User: How can a helical minibinder cover a site where greasy side chains lie among charged ones? The target is the ribosomal subunit interface protein from Candidatus Komeilibacteria.

Target: MEYQVYSKNVFVTDSLSEYLRMKMAHIDKLSVNPIACRVDVSRDAHHRKGEVFRIEINMTVPNRLLRIVEVQSDMRAAIDIATDKLLEQLKKYKSKAIDLRRGFSRLFKRQRRNSR

Starting binder: SAEERFRELLAEYEAALDEAERGVHSPDAARVQGRAYARYLEVTEYSLAHPELAGMSERHSRLFDRSPRLMAEALQ

Predicted starting complex, target first:
Amino acid sequence: MEYQVYSKNVFVTDSLSEYLRMKMAHIDKLSVNPIACRVDVSRDAHHRKGEVFRIEINMTVPNRLLRIVEVQSDMRAAIDIATDKLLEQLKKYKSKAIDLRRGFSRLFKRQRRNSR
Amino acid sequence: SAEERFRELLAEYEAALDEAERGVHSPDAARVQGRAYARYLEVTEYSLAHPELAGMSERHSRLFDRSPRLMAEALQ
């Protein structure tokens, strides 16, 4: 899927970009059609160490704005956790849509049986 | 405009959900739920076709949250 990456106070190497792409590829398997997706990565300018790496993912789908924010001591760890949480939220979103479609099918089948 | 059309579609979706709620246990439950489901599909399709409206998802989200709950009630 397509997304835009923005950075502040952190250099996004080709290796880091590829890592992010690899993790985001799992979301493609859900066959969701996101309207927009923005990834912001940054490093805290006021501290030398600790949990200074931040990622924010904002993904819009037809009826949801999904926002994930993670702060970790390692940027790859931040990416891992944020993309896992995004995947979890998208699975819940997709499950609700599937349940609605199946409920309609069940109700339609019930009406056909009852009208006999 | 696209924004005005989207607001109209959301209003129609809300009206269909209101009708489906009033008829949730009636003999017409399948019909009114079916109309609400058709509006859901229409609003979803319009949203995908108009990515410039991405910031208008709040009302759509609230109406969608009603849909699974109301369907589950109709199936009880």

Advisor: It must match shape and polarity across a helix, strands and loops. All structures here are modelled, and every binding outcome is a prediction rather than a measurement. Each trial edits the reference, the best binder so far.

User: The first trial makes p.Ala29Met and p.Phe64Gln. Ala29 grazes target Leu107; Phe64 lies against target Asn63, Lys96, Ala97 and Leu100. Variant and reference bind about equally: true or false?

Advisor: False; predicted binding is far worse, and no reliable pose emerges. Losing the aromatic ring is a plausible cause, though neither edit is isolated.

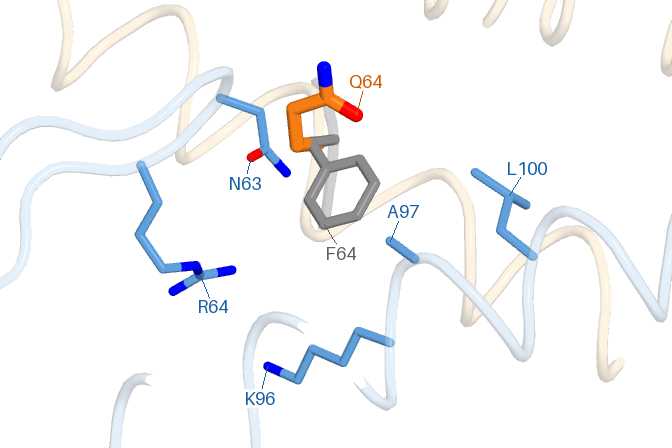
Edit p.Phe64Gln is shown with the old side chain gray, the new one orange, and target residues, including Lys96 and Leu100, blue. Dashes in these pictures mark polar contacts in a single prediction; the text goes by what most predictions agree on, which may be fewer bonds.

User: Binder Ala54 touches target Thr60, while Ser57 skims target Asn63, Arg64 and Leu65. Is p.Ala54Ser with p.Ser57Ile an upgrade?

Advisor: No, a large predicted downgrade, with no dependable placement. Isoleucine may be too bulky here, or serine may suit the loop contact poorly.

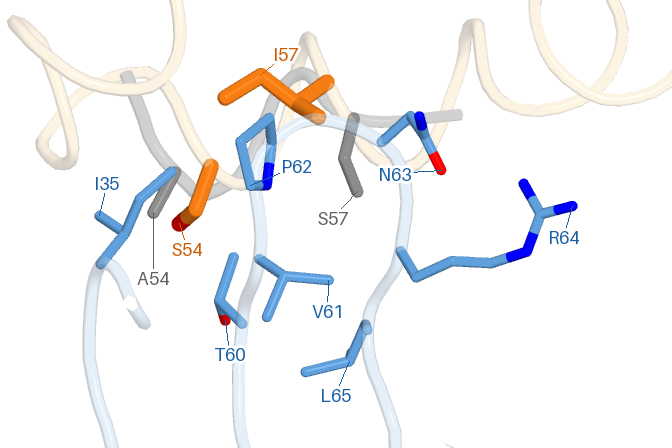
Edits p.Ser57Ile and p.Ala54Ser are overlaid on the earlier pose near target Thr60 and Arg64.

User: Binder Tyr37 covers target Leu100, Arg101 and Phe104, and binder Tyr40 shares that leucine. Does p.Tyr37Glu with p.Tyr40Gln improve on the reference?

Advisor: No, modelled binding declines sharply and the pose is uncertain. Smaller polar side chains probably cannot replace two rings over this hydrophobic patch.

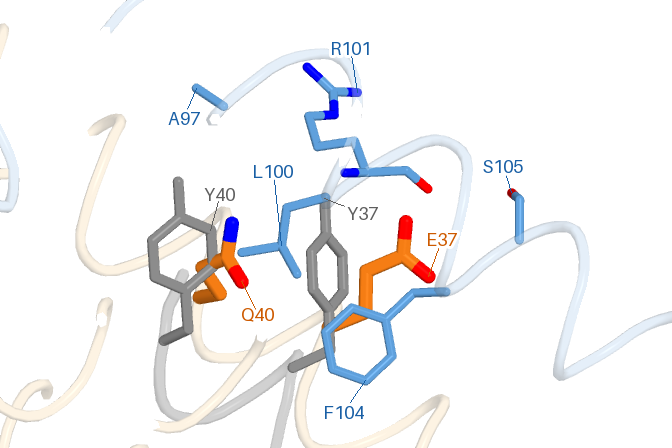
Edits p.Tyr37Glu and p.Tyr40Gln appear with target Leu100, Arg101 and Phe104.

User: Binder Leu48 meets target Pro62, and Phe64 spans the target's loop and helix. What is the likely effect of p.Leu48Trp with p.Phe64Glu?

Advisor: A heavy predicted loss, without a trustworthy pose. Tryptophan may crowd the loop, and burying glutamate could cost more than nearby positive charges repay.

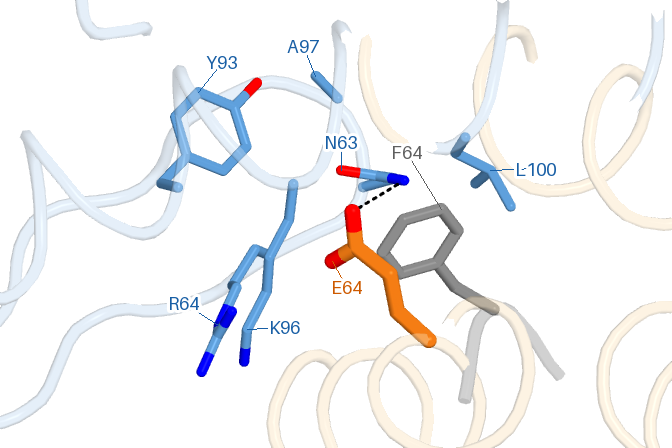
Edit p.Phe64Glu appears with target Asn63, Lys96 and Leu100.

User: Binder His60 touches target Asn63; Met71 lies along target Leu100, Gly103, Phe104 and Leu107. True or false: p.His60Phe with p.Met71Ile weakens binding.

Advisor: False; predicted binding improves, and this becomes the reference. Phe60 reaches target Pro62 as well as Asn63, while Ile71 keeps methionine's partners except Leu107. Elsewhere, binder Leu48, Pro68 and Ala74 gain target Asn33, Leu100 and Leu107, respectively. Binder Phe64 leaves target Ala97, and Asp65 loses its salt bridge to target Lys96. A nonpolar ring against proline may help, but either edit could be responsible.

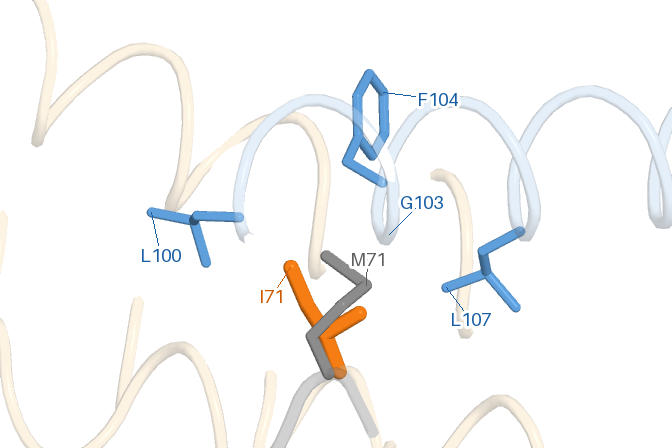
Edit p.Met71Ile appears with target Leu100, Gly103, Phe104 and Leu107.

User: Binder Phe60 rests on that target loop, and Ser61 hydrogen-bonds to the backbone of target Asn63. Does p.Phe60Asp with p.Ser61Thr sacrifice binding strength?

Advisor: Yes, predicted strength drops steeply, leaving no convincing pose. Aspartate removes the ring, and threonine's methyl might disturb the hydrogen bond.

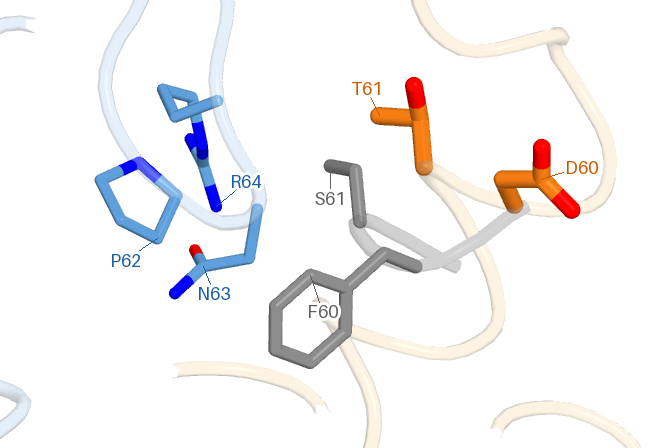
Edits p.Ser61Thr and p.Phe60Asp are overlaid on the earlier pose beside target Pro62, Asn63 and Arg64.

User: Binder Pro27 makes a backbone hydrogen bond to target Gln111; Tyr40 touches target Leu100. With p.Pro27Val and p.Tyr40Trp, binding stays about equal: true or false?

Advisor: False; it is computed to be far worse. Val27 only brushes target Gln111, and binder Leu48 loses target Asn33. Yet Trp40 adds target Ala97, Ile71 gains target Leu107, and the salt bridge to target Lys96 returns. Losing proline's rigidity and hydrogen bond may outweigh these additions.

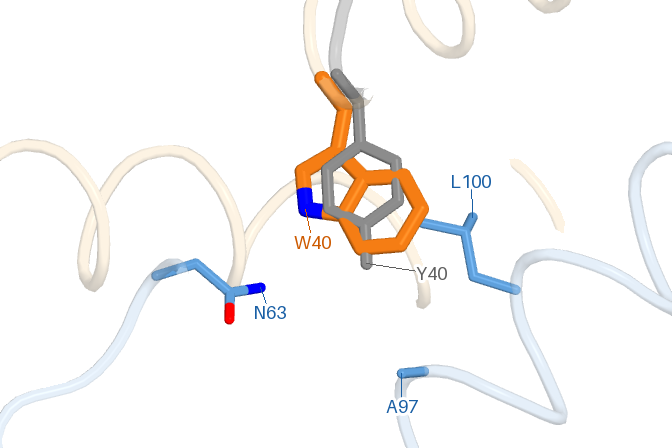
Edit p.Tyr40Trp appears with target Asn63, Ala97 and Leu100.

User: Binder Gly34 just reaches target Phe104. Leu75 contacts target Gly103, Arg106 and Leu107, and its backbone hydrogen-bonds to target Arg110. Is p.Gly34Trp with p.Leu75Asp an upgrade?

Advisor: No, a severe predicted downgrade, with the pose unresolved. Tryptophan may not fit glycine's space, and aspartate gives up leucine's hydrophobic surface.

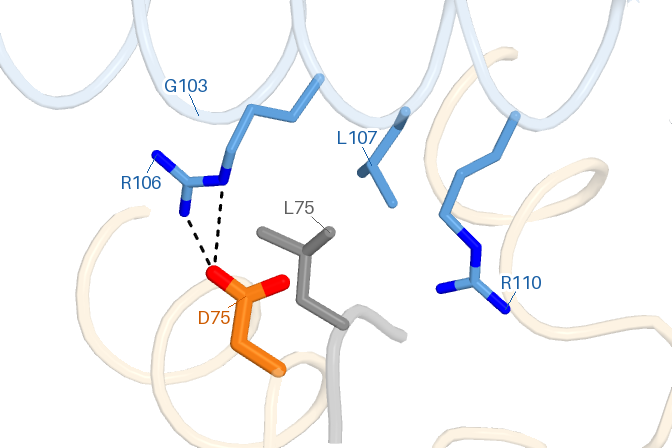
Edit p.Leu75Asp appears with target Arg106, Leu107 and Arg110.

User: Binder Ala29 lightly touches target Leu107 and Gln111; Ser47 adjoins target Pro62. Does p.Ala29Leu with p.Ser47Ala improve binding?

Advisor: No, predicted binding falls greatly, and the binder cannot be placed reliably. These modest contacts do not explain why.

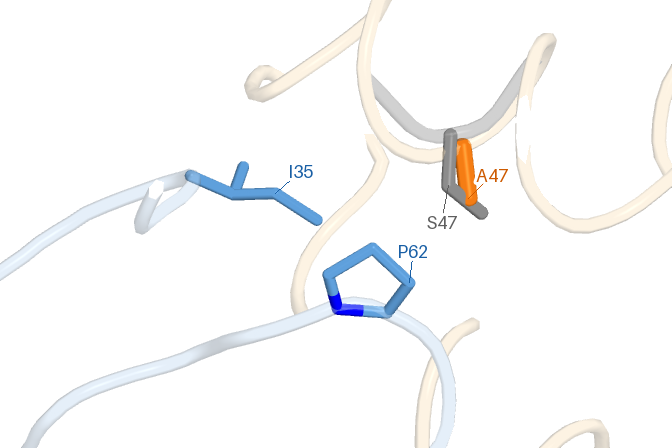
Edit p.Ser47Ala is overlaid on the earlier pose near target Ile35 and Pro62.

User: Binder Ser57 still skims target Asn63, Arg64 and Leu65, and Ser67 meets target Leu100. What is the likely effect of p.Ser57Val with p.Ser67Gln?

Advisor: A predicted gain, so both edits enter the reference. Val57 settles against target Thr60, Asn63 and Arg64, and Gln67 keeps target Leu100, although binder Phe64 loses target Lys96. Compact valine may fill a gap that suits the larger isoleucine less well, but its contribution is not isolated.

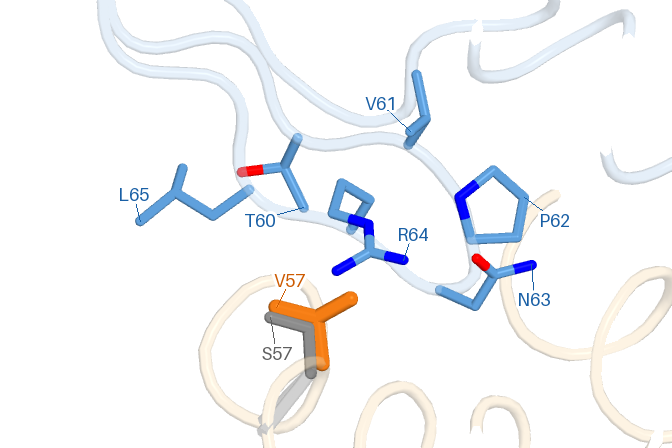
Edit p.Ser57Val appears with target Thr60, Asn63 and Arg64.

User: Binder Leu48 contacts target Asn33 and Pro62; Gln67 contacts target Leu100. True or false: with p.Leu48Phe and p.Gln67Arg, binding falls short of the reference.

Advisor: True, by a wide predicted margin, with no credible pose. The rigid ring may crowd the loop, and arginine may be repelled by the target's basic helix.

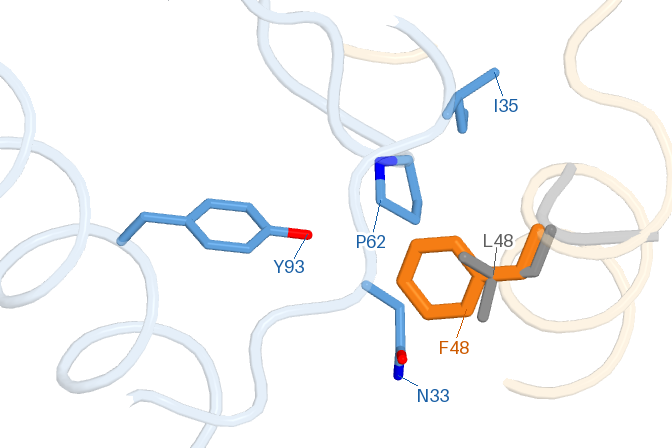
Edit p.Leu48Phe is overlaid on the earlier pose near target Asn33 and Pro62.

User: Binder Gln67 sits against target Leu100. Ala74 touches target Leu107 and makes a backbone hydrogen bond to target Arg110. Does p.Gln67Thr with p.Ala74Val sacrifice strength?

Advisor: Yes, much predicted strength is lost. Both leucine contacts survive, but that hydrogen bond disappears. Two beta-branched residues, which branch close to the backbone, may also strain the binder helix.

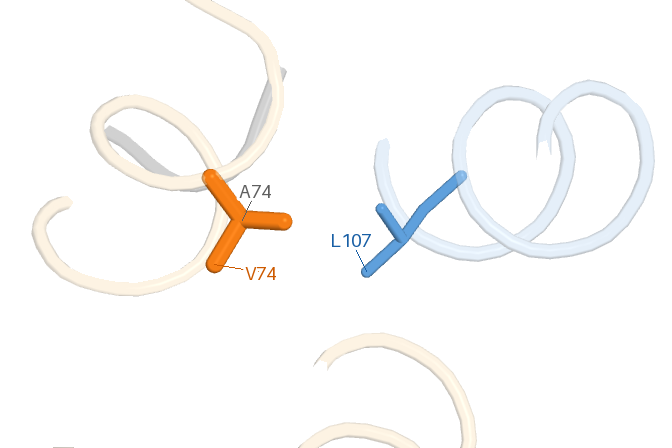
Edit p.Ala74Val appears with target Leu107.

User: Binder Pro68 touches target Leu100; Ile71 covers target Leu100, Gly103 and Phe104. The variant with p.Pro68Tyr and p.Ile71His roughly matches the reference: true or false?

Advisor: False; it is predicted to bind better and becomes the reference. Tyr68 lies against target Lys96 and Asp99, hydrogen-bonding to the latter. His71 bonds to that aspartate's backbone and retains target Leu100 and Gly103. Binder Phe64 regains target Lys96, while Tyr37 loses target Phe104. The new hydrogen bonds plausibly secure the polar rim of the hydrophobic patch.

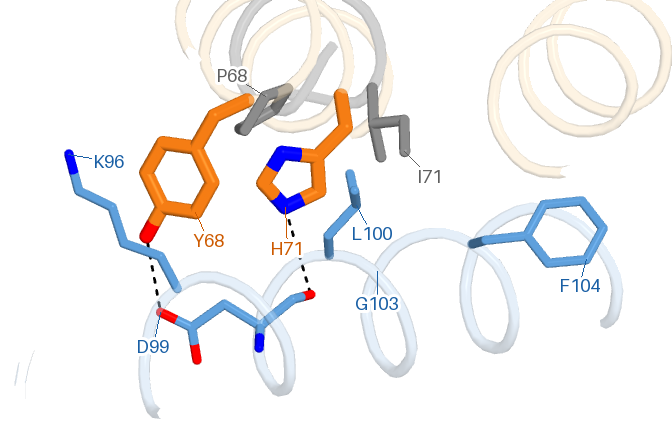
Edits p.Ile71His and p.Pro68Tyr appear with target Lys96, Asp99 and Leu100.

User: With binder His71 so placed, and Leu48 against target Asn33 and Pro62, what is the likely effect of p.Leu48Met with p.His71Lys?

Advisor: No real predicted change, so the reference stays. Flexible Met48 keeps leucine's partners. Lys71 trades the backbone bond for a salt bridge to target Asp99, but approaches target Arg106, whose like charge may cancel any benefit.

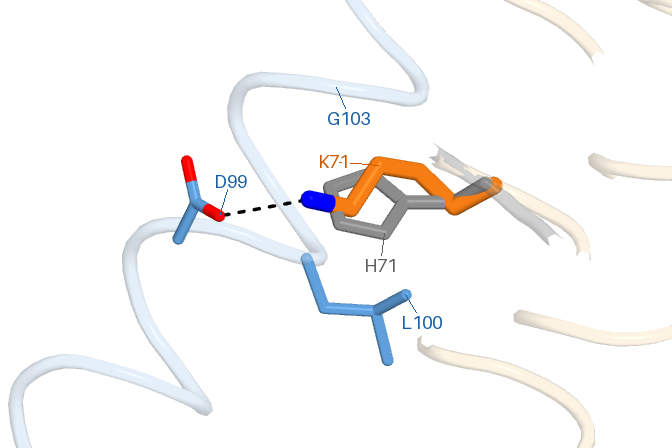
Edit p.His71Lys appears with target Asp99, Leu100 and Gly103.

User: Binder Thr44 meets target Pro62, and Val57 now rests on target Thr60. True or false: p.Thr44Ala with p.Val57Ser weakens binding.

Advisor: True, modelled binding is far weaker. Ala44 scarcely reaches target Pro62, and Ser57 loses target Thr60, only grazing Asn63, Arg64 and Leu65. The smaller side chains probably leave gaps.

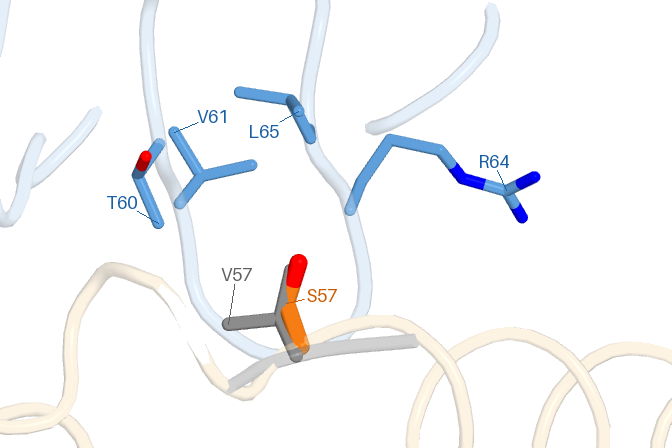
Edit p.Val57Ser appears with target Thr60, Arg64 and Leu65.

User: Binder Ser61 bonds to the backbone of target Asn63; Phe64 contacts target Asn63, Lys96 and Leu100. Does p.Ser61Pro with p.Phe64Tyr sacrifice strength?

Advisor: Yes, the predicted loss is large. Pro61 touches target Asn63 and Arg64 without the hydrogen bond, and binder Val57 leaves target Thr60. Tyr64 keeps the ring's contacts and bonds to the backbone of target Ala97, His71 gains target Phe104, and Asp65 again pairs with target Lys96. Proline's missing hydroxyl and tendency to distort helices may outweigh those gains.

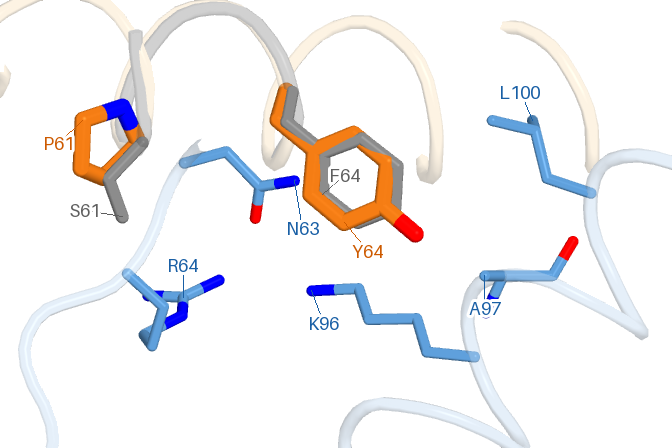
Edits p.Phe64Tyr and p.Ser61Pro appear with target Asn63, Lys96 and Ala97.

User: Which design comes out best?

Advisor: The one carrying p.Ser57Val, p.His60Phe, p.Ser67Gln, p.Pro68Tyr and p.Met71His. It is predicted to bind far better than the start, with a confidently modelled interface.

Final binder: SAEERFRELLAEYEAALDEAERGVHSPDAARVQGRAYARYLEVTEYSLAHPELAGMVERFSRLFDRQYRLHAEALQ

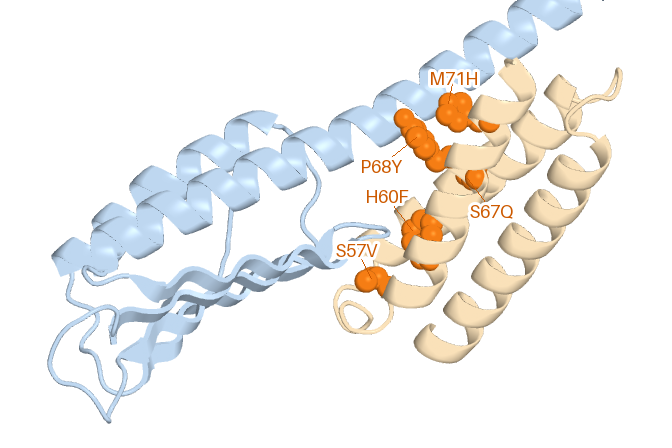
The final complex shows the target pale blue, the binder pale orange, and side chains differing from the start as orange spheres.

User: What does this target want from a binder?

Advisor: Paired edits leave individual preferences tentative, but the predictions favor hydrophobic cover: aromatic binder residues at 37, 40 and 64 around target Leu100, and binder Ala74 and Leu75 over target Leu107. Near target Thr60 and Pro62, they favor binder Thr44, Val57 and Phe60, with leucine or methionine at 48.

They also favor well-placed polar groups: binder Ser61 bonding to target Asn63, Tyr68 and histidine or lysine at 71 engaging target Asp99, and neutral glutamine at binder position 67. They disfavor acids replacing hydrophobic contacts despite the target's nearby positive charges, aromatic bulk at binder positions 34 and 48, and edits that give up backbone hydrogen bonds merely for more contact.